# Editing a minibinder against the ribonuclease P protein

The surface this binder covers belongs to the ribonuclease P protein component from Actinomycetes. It spans several strands and their neighboring loops and helices, mixing many arginines with small and nonpolar residues.

Target sequence: MLPRTARLHESTDFRRVTRAGVRAGRPTLVVHAVLGADPQSRVGFVVSKAVGGAVVRNRVKRRLRHLVAAELSRTGTADADVPRDVVVRALPASSTSPERLGDDLASAWSQAMHRSSPGRTRTSR

The 87-residue starting binder: HNPYEDVTVEEFERYRREFVRFLRRRPRFSRLLALLSPDALNFLVSEAIFLGFGEVLGSPRKFERFLERVARESDFLRDVYRRFARQ

A model of the two together, with the target as the first chain:
């Protein structure tokens, strides 16, 4: 379960994260992440009507909430403890290949956290 | 409310047709099209819409910069991009 305080709500926050953040894409989704302004990481979800009808979109969003909640509960390293503002954007394949969502989210989330790490963005790579 | 959420299935299909038409106008881009799985094509169309469809497809050079950026950020496209860049 993803608590309300861990949710992005405002359209300006969605635009900020997706424009300024790092991106990690997979066939079913894209994860955007930027260093957060709040001590609690916040996550927003974007599921276009191109994914399917309302029932399908709600199912995809619900699955993504569960997957993100699992990722947030895995923190315990210094890198994972740094708060992020995150947007997860579902692509059309999220409904046609829903079995990929778990692996795609885990993989994209890990990459986005790595790329948005403070040491990563300040020094040469 | 994110404007990307408003793109319907029909609108997405129209964007995809226009994207494919753009690629088919040049031999090198047409060869790229042949390398794309349906999911990879849909991914690129989705990213083009999200980043600005008209800007991304505004010229061949703008499209190449878009493709390079997206491939750098999306590991599953790395091999396709490398094959495209070699041509």
């Amino acid at each position: 379960m993803l608590p309300r305080t861990a949710r992005l709500h405002e359209s300006t926050d969605f635009r900020r994260v997706t424009r300024a953040g790092v991106r990690a894409g997979r066939p079913t989704l894209v994860v955007h992440a930027v260093l957060g302004a709040d001590p609690q990481s916040r996550v927003g979800f974007v599921v276009s009507k191109a994914v399917g009808g309302a029932v399908v979109r709600n199912r995809v969003k619900r699955r993504l909430r569960h997957l993100v909640a699992a990722e947030l509960s895995r923190t315990g390293t210094a890198d994972a403890d740094v708060p992020r503002d995150v947007v997860v954007r579902a692509l059309p394949a999220s409904s046609t290949s829903p079995e990929r969502l778990g692996d795609d989210l885990a993989s994209a989330w890990s990459q986005a956290m790595h790329r948005s790490s403070p040491g990563r963005t300040r020094t040469s790579r | 409310h994110n404007p990307y959420e408003d793109v319907t299935v029909e609108e997405f299909e129209r964007y995809r047709r226009e994207f494919v038409r753009f690629l088919r106008r040049r031999p090198r881009f047409s060869r790229l099209l042949a390398l794309l799985s349906p999911d990879a094509l849909n991914f690129l169309v989705s990213e083009a819409i999200f980043l600005g469809f008209g800007e991304v497809l505004g010229s061949p050079r703008k499209f190449e910069r878009f493709l390079e950026r997206v491939a750098r950020e999306s590991d599953f496209l790395r091999d396709v991009y490398r094959r495209f860049a070699r041509q």

Every structure here is computed, and every change in binding is a model's estimate of interface quality rather than a measurement. Each round edits the working design, the best so far, and is compared with it.

## Round 1: F76T

The binder's loop residue F76 rests against the target's G25, R26 and P27. Up, down or flat: where does F76T send predicted binding?

Down. T76 hydrogen-bonds to the backbone of target G25, and binder D75 gains a salt bridge with target R26, but the ring's packing is gone. The new polar contacts apparently cannot replace that broad nonpolar cover, so F76 stays.

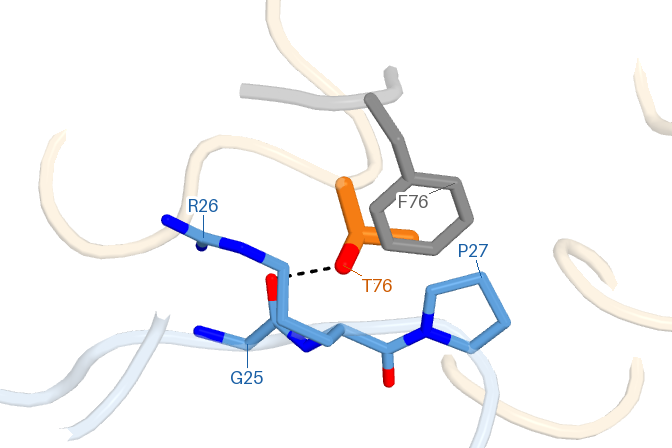
F76T beside target G25, R26 and P27, with the old side chain in gray, the new one in orange and target residues in blue. Throughout, dashed lines are the polar contacts of just the one model drawn; the text goes by what most predictions agree on, which may be fewer bonds.

## Round 2: N42A

N42, in the binder's third helix, has no lasting contact with the target. How does N42A compare with the working design in predicted affinity?

It outperforms it and is carried forward. A42 makes no lasting contact either, so the interface offers no explanation. Alanine favors helices more than asparagine does and may steady this one.

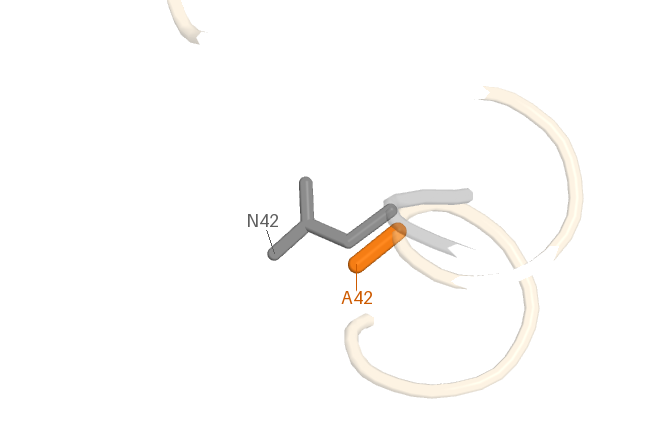
N42A, with no target residue near enough to be drawn.

## Round 3: N2I

N2, in the binder's opening loop, only grazes target V46. Would N2I help or hurt the modelled interaction?

It helps, and I2 joins the working design. The isoleucine finds no consistent partner on the target, leaving the gain unexplained by its contacts.

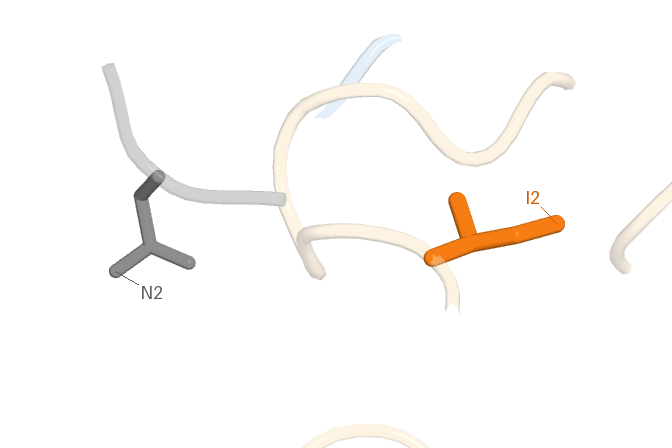
N2I, with the old binder laid onto the new pose and no target residue close enough to show.

## Round 4: F50E

F50, in the binder's third helix, lies against target T18, H32 and R89. What happens to predicted affinity when F50E is introduced?

It falls sharply. E50 keeps only the contact with R89, and binder F43 loses touch with target V30. A carboxylate might seem suited to an arginine neighbor, but no salt bridge forms, and this patch probably prefers nonpolar cover. F50 stays.

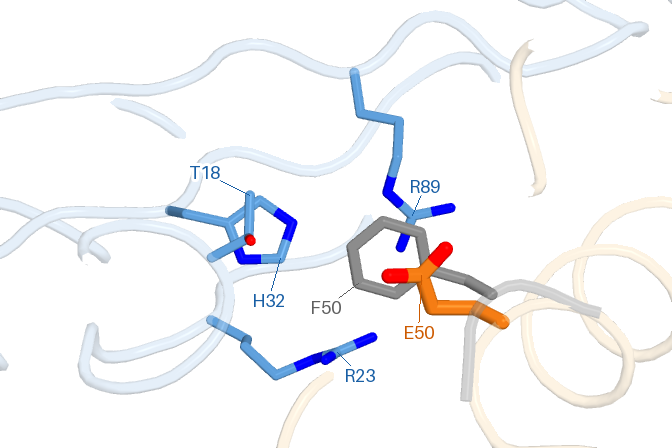
F50E with target T18, R23, H32 and R89.

## Round 5: F43Q/S74A

F43, also in the binder's third helix, spreads across target G25, R26, V30 and L91, while binder loop residue S74 sits against G25. Does F43Q/S74A make this a better binder in the prediction?

No, a much worse one, and both edits are dropped. Q43 reaches only L91, A74 still meets G25, and binder D75 loses its hydrogen bond to target Q111. Putting a polar amide on a largely nonpolar patch is the likelier cause, though the pairing prevents a firm verdict.

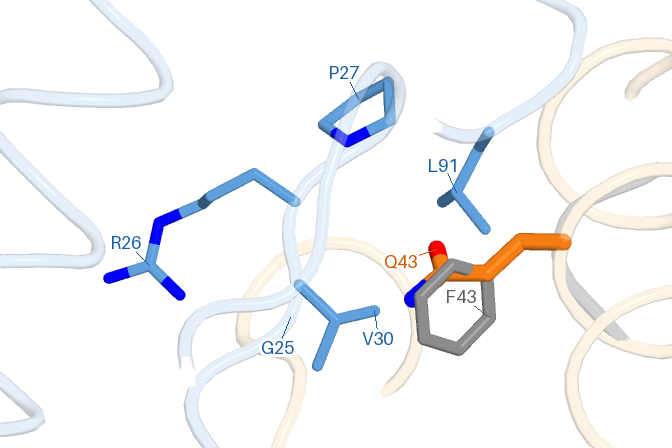
F43Q with target G25, R26, P27, V30 and L91.

## Round 6: V7W/R69Q

Binder loop residue V7 makes a backbone hydrogen bond with target A50. R69, in the binder's fifth helix, sits near the like charge of target R23. Does V7W/R69Q move predicted binding up, down or not at all?

Far down, so neither edit is kept. W7 bonds through its backbone to both K49 and A50 of the target, and Q69 brushes R23 without the repulsion. These changes look harmless and do not explain the drop. The bulky tryptophan may strain the loop, or R69 may have another role.

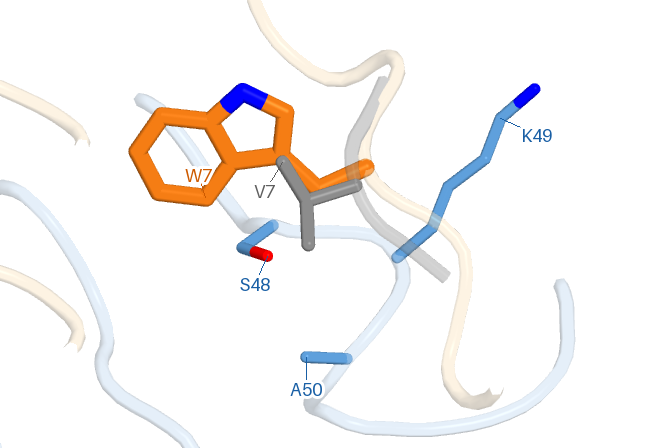
V7W with target S48, K49 and A50.

## Round 7: E5D/F50Q

Binder loop residue E5 leans on target V46 and shares a backbone hydrogen bond with target K49. Binder F50 covers target T18, H32 and R89. How does E5D/F50Q measure up to the working design in expected affinity?

It falls far short and is set aside. The shorter D5 only skims target V46, S48 and K49. Q50 touches and hydrogen-bonds to R89 but gives up T18 and H32. Binder Y4 also loses target R89, and binder F43 loses target V30. Both edited sites shed contacts, so either could be responsible.

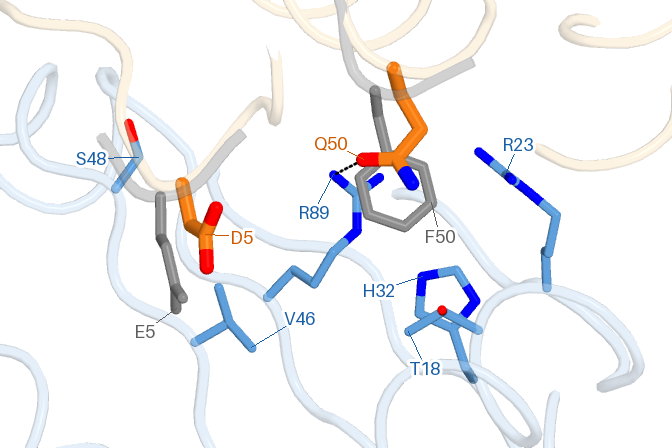
F50Q and E5D with target T18, R23, H32, V46, S48 and R89.

## Round 8: E5Q

Binder E5 again starts against target V46, with its backbone bonded to target K49. Would E5Q help or hurt the predicted interaction?

Neither, really, and E5 stays. Q5 preserves both contacts, suggesting that the negative charge is dispensable when length is maintained. Binder F43 loses target V30 here too, so that loss alone probably does not explain the earlier drops.

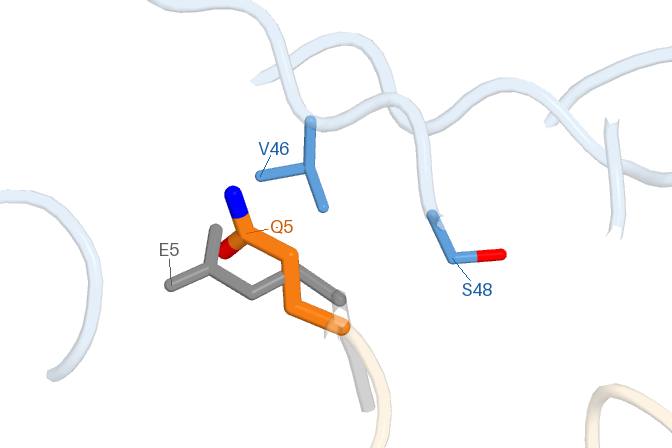
E5Q with target V46 and S48.

## Round 9: S46A

S46, in the binder's third helix, makes only glancing contact with target R89, L91 and P92. What becomes of predicted affinity with S46A?

It holds steady. A46 skims the same residues, so the hydroxyl seems to contribute little in this pose. The working design retains S46.

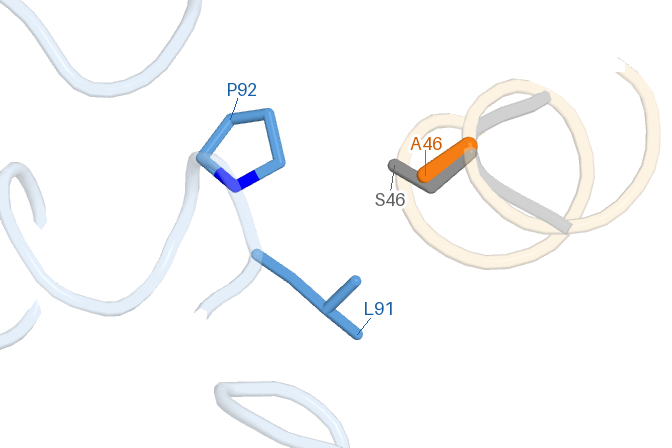
S46A with target L91 and P92.

## Round 10: F50Q

This round changes only binder F50, the ring against target T18, H32 and R89. Does F50Q yield a better predicted binder?

No, a far worse one. Q50 contacts only R89, and binder F43 again loses target V30. This edit is enough to produce a large drop without E5D. Since neutral glutamine fares badly just as glutamate does, the trouble is probably lost nonpolar packing more than charge. F50 remains.

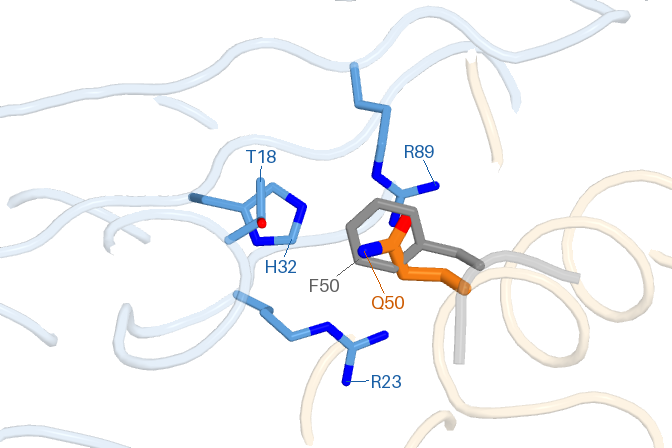
F50Q with target T18, R23, H32 and R89.

## Round 11: D6M

D6, in the binder's opening loop, just brushes target K49. Is predicted binding up, down or flat with D6M?

Flat, and the edit is not kept. M6 settles against K49, but contact with a flexible lysine may be worth little, or may merely offset the loss of a nearby negative charge.

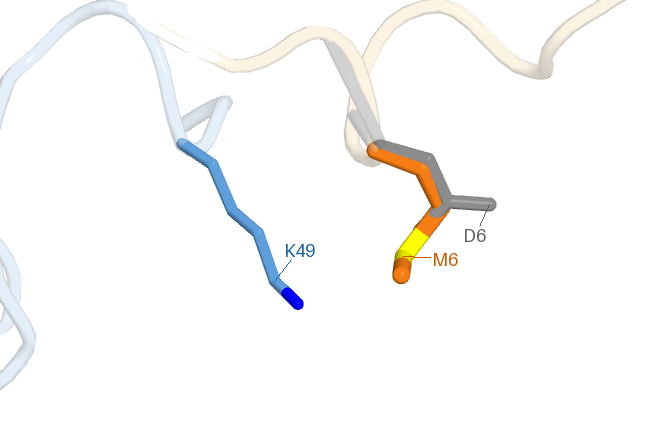
D6M with target K49.

## Round 12: F43Y/R72Q

Binder F43 covers target G25, R26, V30 and L91, and R72, in the binder's fifth helix, grazes target R115. How does F43Y/R72Q compare with the working design in modelled affinity?

It matches it closely, so the working design stands. Y43 covers the same residues, Q72 still grazes R115, and binder D75 loses its hydrogen bond to target Q111. The patch seems to tolerate an added hydroxyl on the ring, although the edits could be offsetting each other.

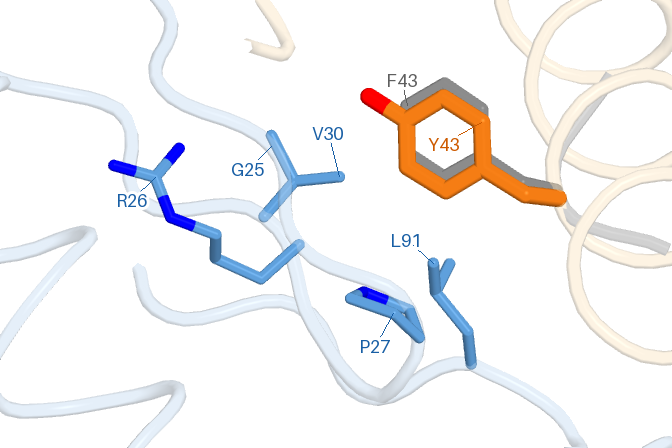
F43Y with target G25, R26, P27, V30 and L91.

## Round 13: L51I/D75N

L51, in the binder's third helix, lightly touches target R23, and binder loop residue D75 hydrogen-bonds to target Q111. Is L51I/D75N expected to help or hurt the interaction?

It makes no real difference, and neither edit is adopted. I51 has no lasting target contact, while N75 only skims target G25, R26 and Q111. As in the previous round, the hydrogen bond to Q111 appears expendable.

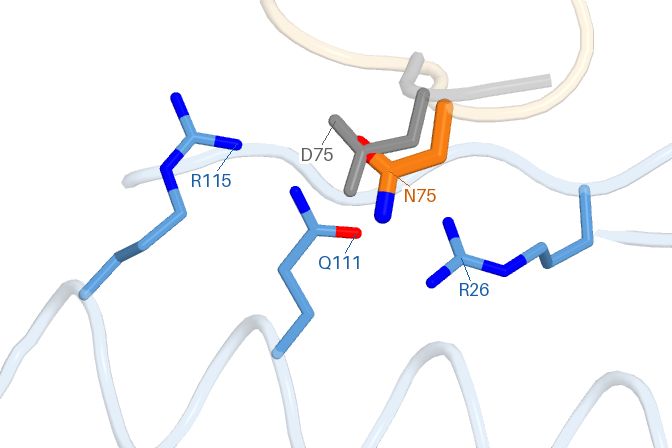
D75N with target R26, Q111 and R115.

## Round 14: E5R/F43L

Binder E5 meets target V46 and the backbone of K49, while binder F43 spans target G25, R26, V30 and L91. What happens to computed affinity with E5R/F43L?

It falls, and both edits are discarded. R5 has no stable contact, and L43 keeps only G25 and L91. Binder D6 gains hydrogen bonds to target S48 and K49, but binder Y4 loses its packing against target S48 and R89, and binder E73 loses its packing against target R23. An arginine facing this positively charged target may unsettle the loop, though leucine's reduced coverage could also contribute.

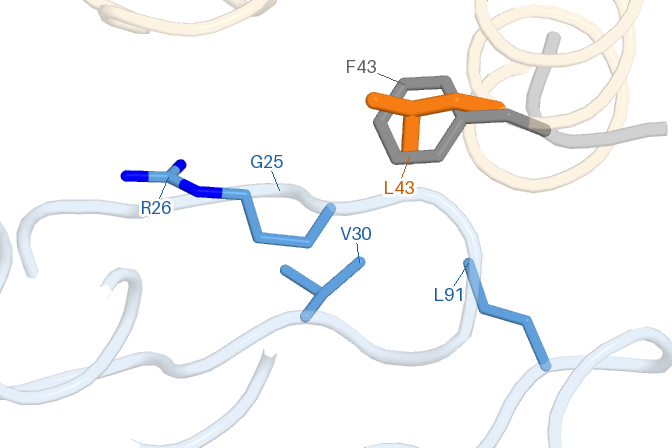
F43L with target G25, R26, V30 and L91.

## Round 15: F43I/E73D

Binder F43 lies across target G25, R26, V30 and L91. Binder loop residue E73 rests against target R23, forming a salt bridge, and shares a backbone hydrogen bond with G25. Does F43I/E73D make a better binder in the model?

Yes, and both edits are carried forward. I43 lies against target R26 and P27. D73 switches partners, forming a salt bridge with target R115 and a backbone hydrogen bond to Q111. Binder Y4 and S46 gain hydrogen bonds to target R89, and binder D39 meets target P27. Meanwhile, binder D75 loses its bond to Q111 and binder F76 leaves G25.

Such widespread changes suggest that the binder reseats itself, perhaps engaging R89 better. Neither edit can take the credit alone.

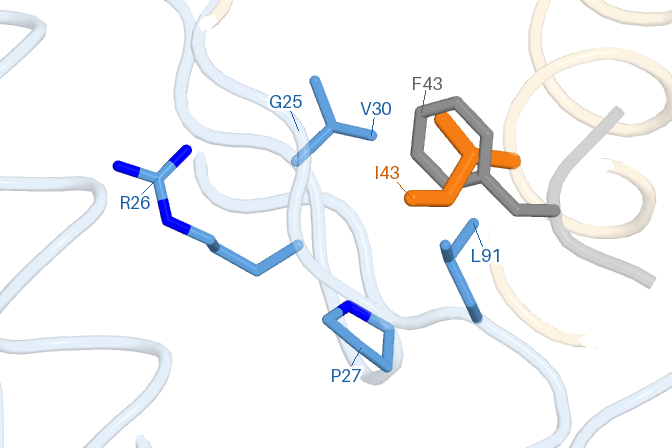
F43I with target G25, R26, P27, V30 and L91.

## Round 16: L33A/F50L

L33, in the binder's second helix, has no lasting target contact, and binder F50 now rests on target T18 and R89. Up, down or flat: what does L33A/F50L do to predicted binding?

Up, and both edits are kept. A33 makes no lasting contact either, L50 retains T18 and R89, and binder I43 loses target P27. Unlike glutamate and glutamine, leucine preserves nonpolar cover over T18, which suggests that a ring is not required in this pose. The contacts do not explain the gain, which could come from either edit.

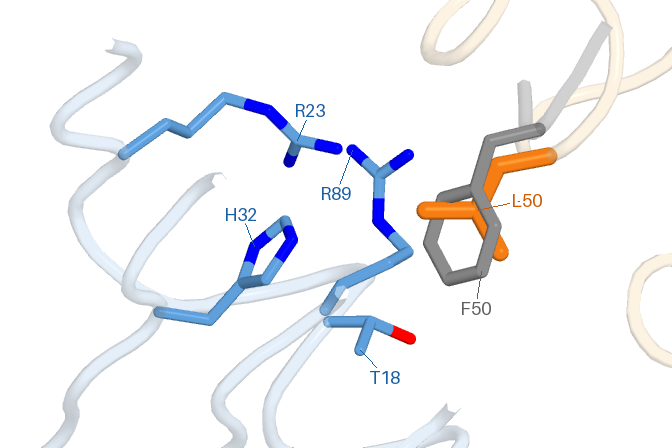
F50L with target T18, R23, H32 and R89.

## What this target wants from a binder

The best design overall carries N2I/L33A/N42A/F43I/F50L/E73D. Its predicted binding is far better than that of the starting binder, and its interface is modelled with confidence.

Final sequence: HIPYEDVTVEEFERYRREFVRFLRRRPRFSRLAALLSPDALAILVSEAILLGFGEVLGSPRKFERFLERVARDSDFLRDVYRRFARQ

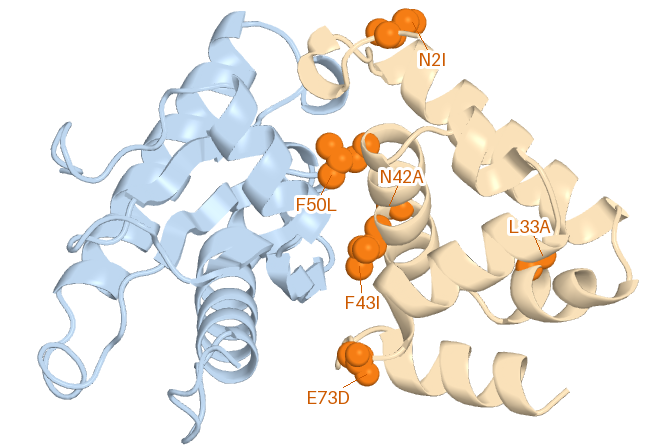
The final complex, with the target in pale blue, the binder in pale orange and side chains that differ from the start as orange spheres.

The predictions favor nonpolar side chains at binder positions 50, 43 and 76. Position 50 takes phenylalanine or leucine against target T18 and R89. Position 76 prefers phenylalanine to threonine beside target P27. Position 43 ends as isoleucine against target G25 and R26, and aromatic rings also fit, but every edit there came with a partner and leucine appeared in a weaker design.

Around these, the favored model pairs binder acids with target arginines: D39 with R100, E47 with R23 and R89, and D73 with R115. Binder Y4 and S46 hydrogen-bond to target R89. The binder's opening loop uses E5 and V7 to bond with the backbone of target K49 and A50, while binder V9 and F12 cover A50. Of these positions, 5 accepts glutamine as readily as glutamate, and several others were never varied. Edits with little or no target contact, such as N42A and N2I, can also improve the prediction.

Above all, the predictions argue against glutamate or glutamine at binder position 50, and against trading the ring at 76 for threonine. Glutamine at 43, tryptophan at 7 and aspartate or arginine at 5 also deserve caution, though each appears only alongside another edit.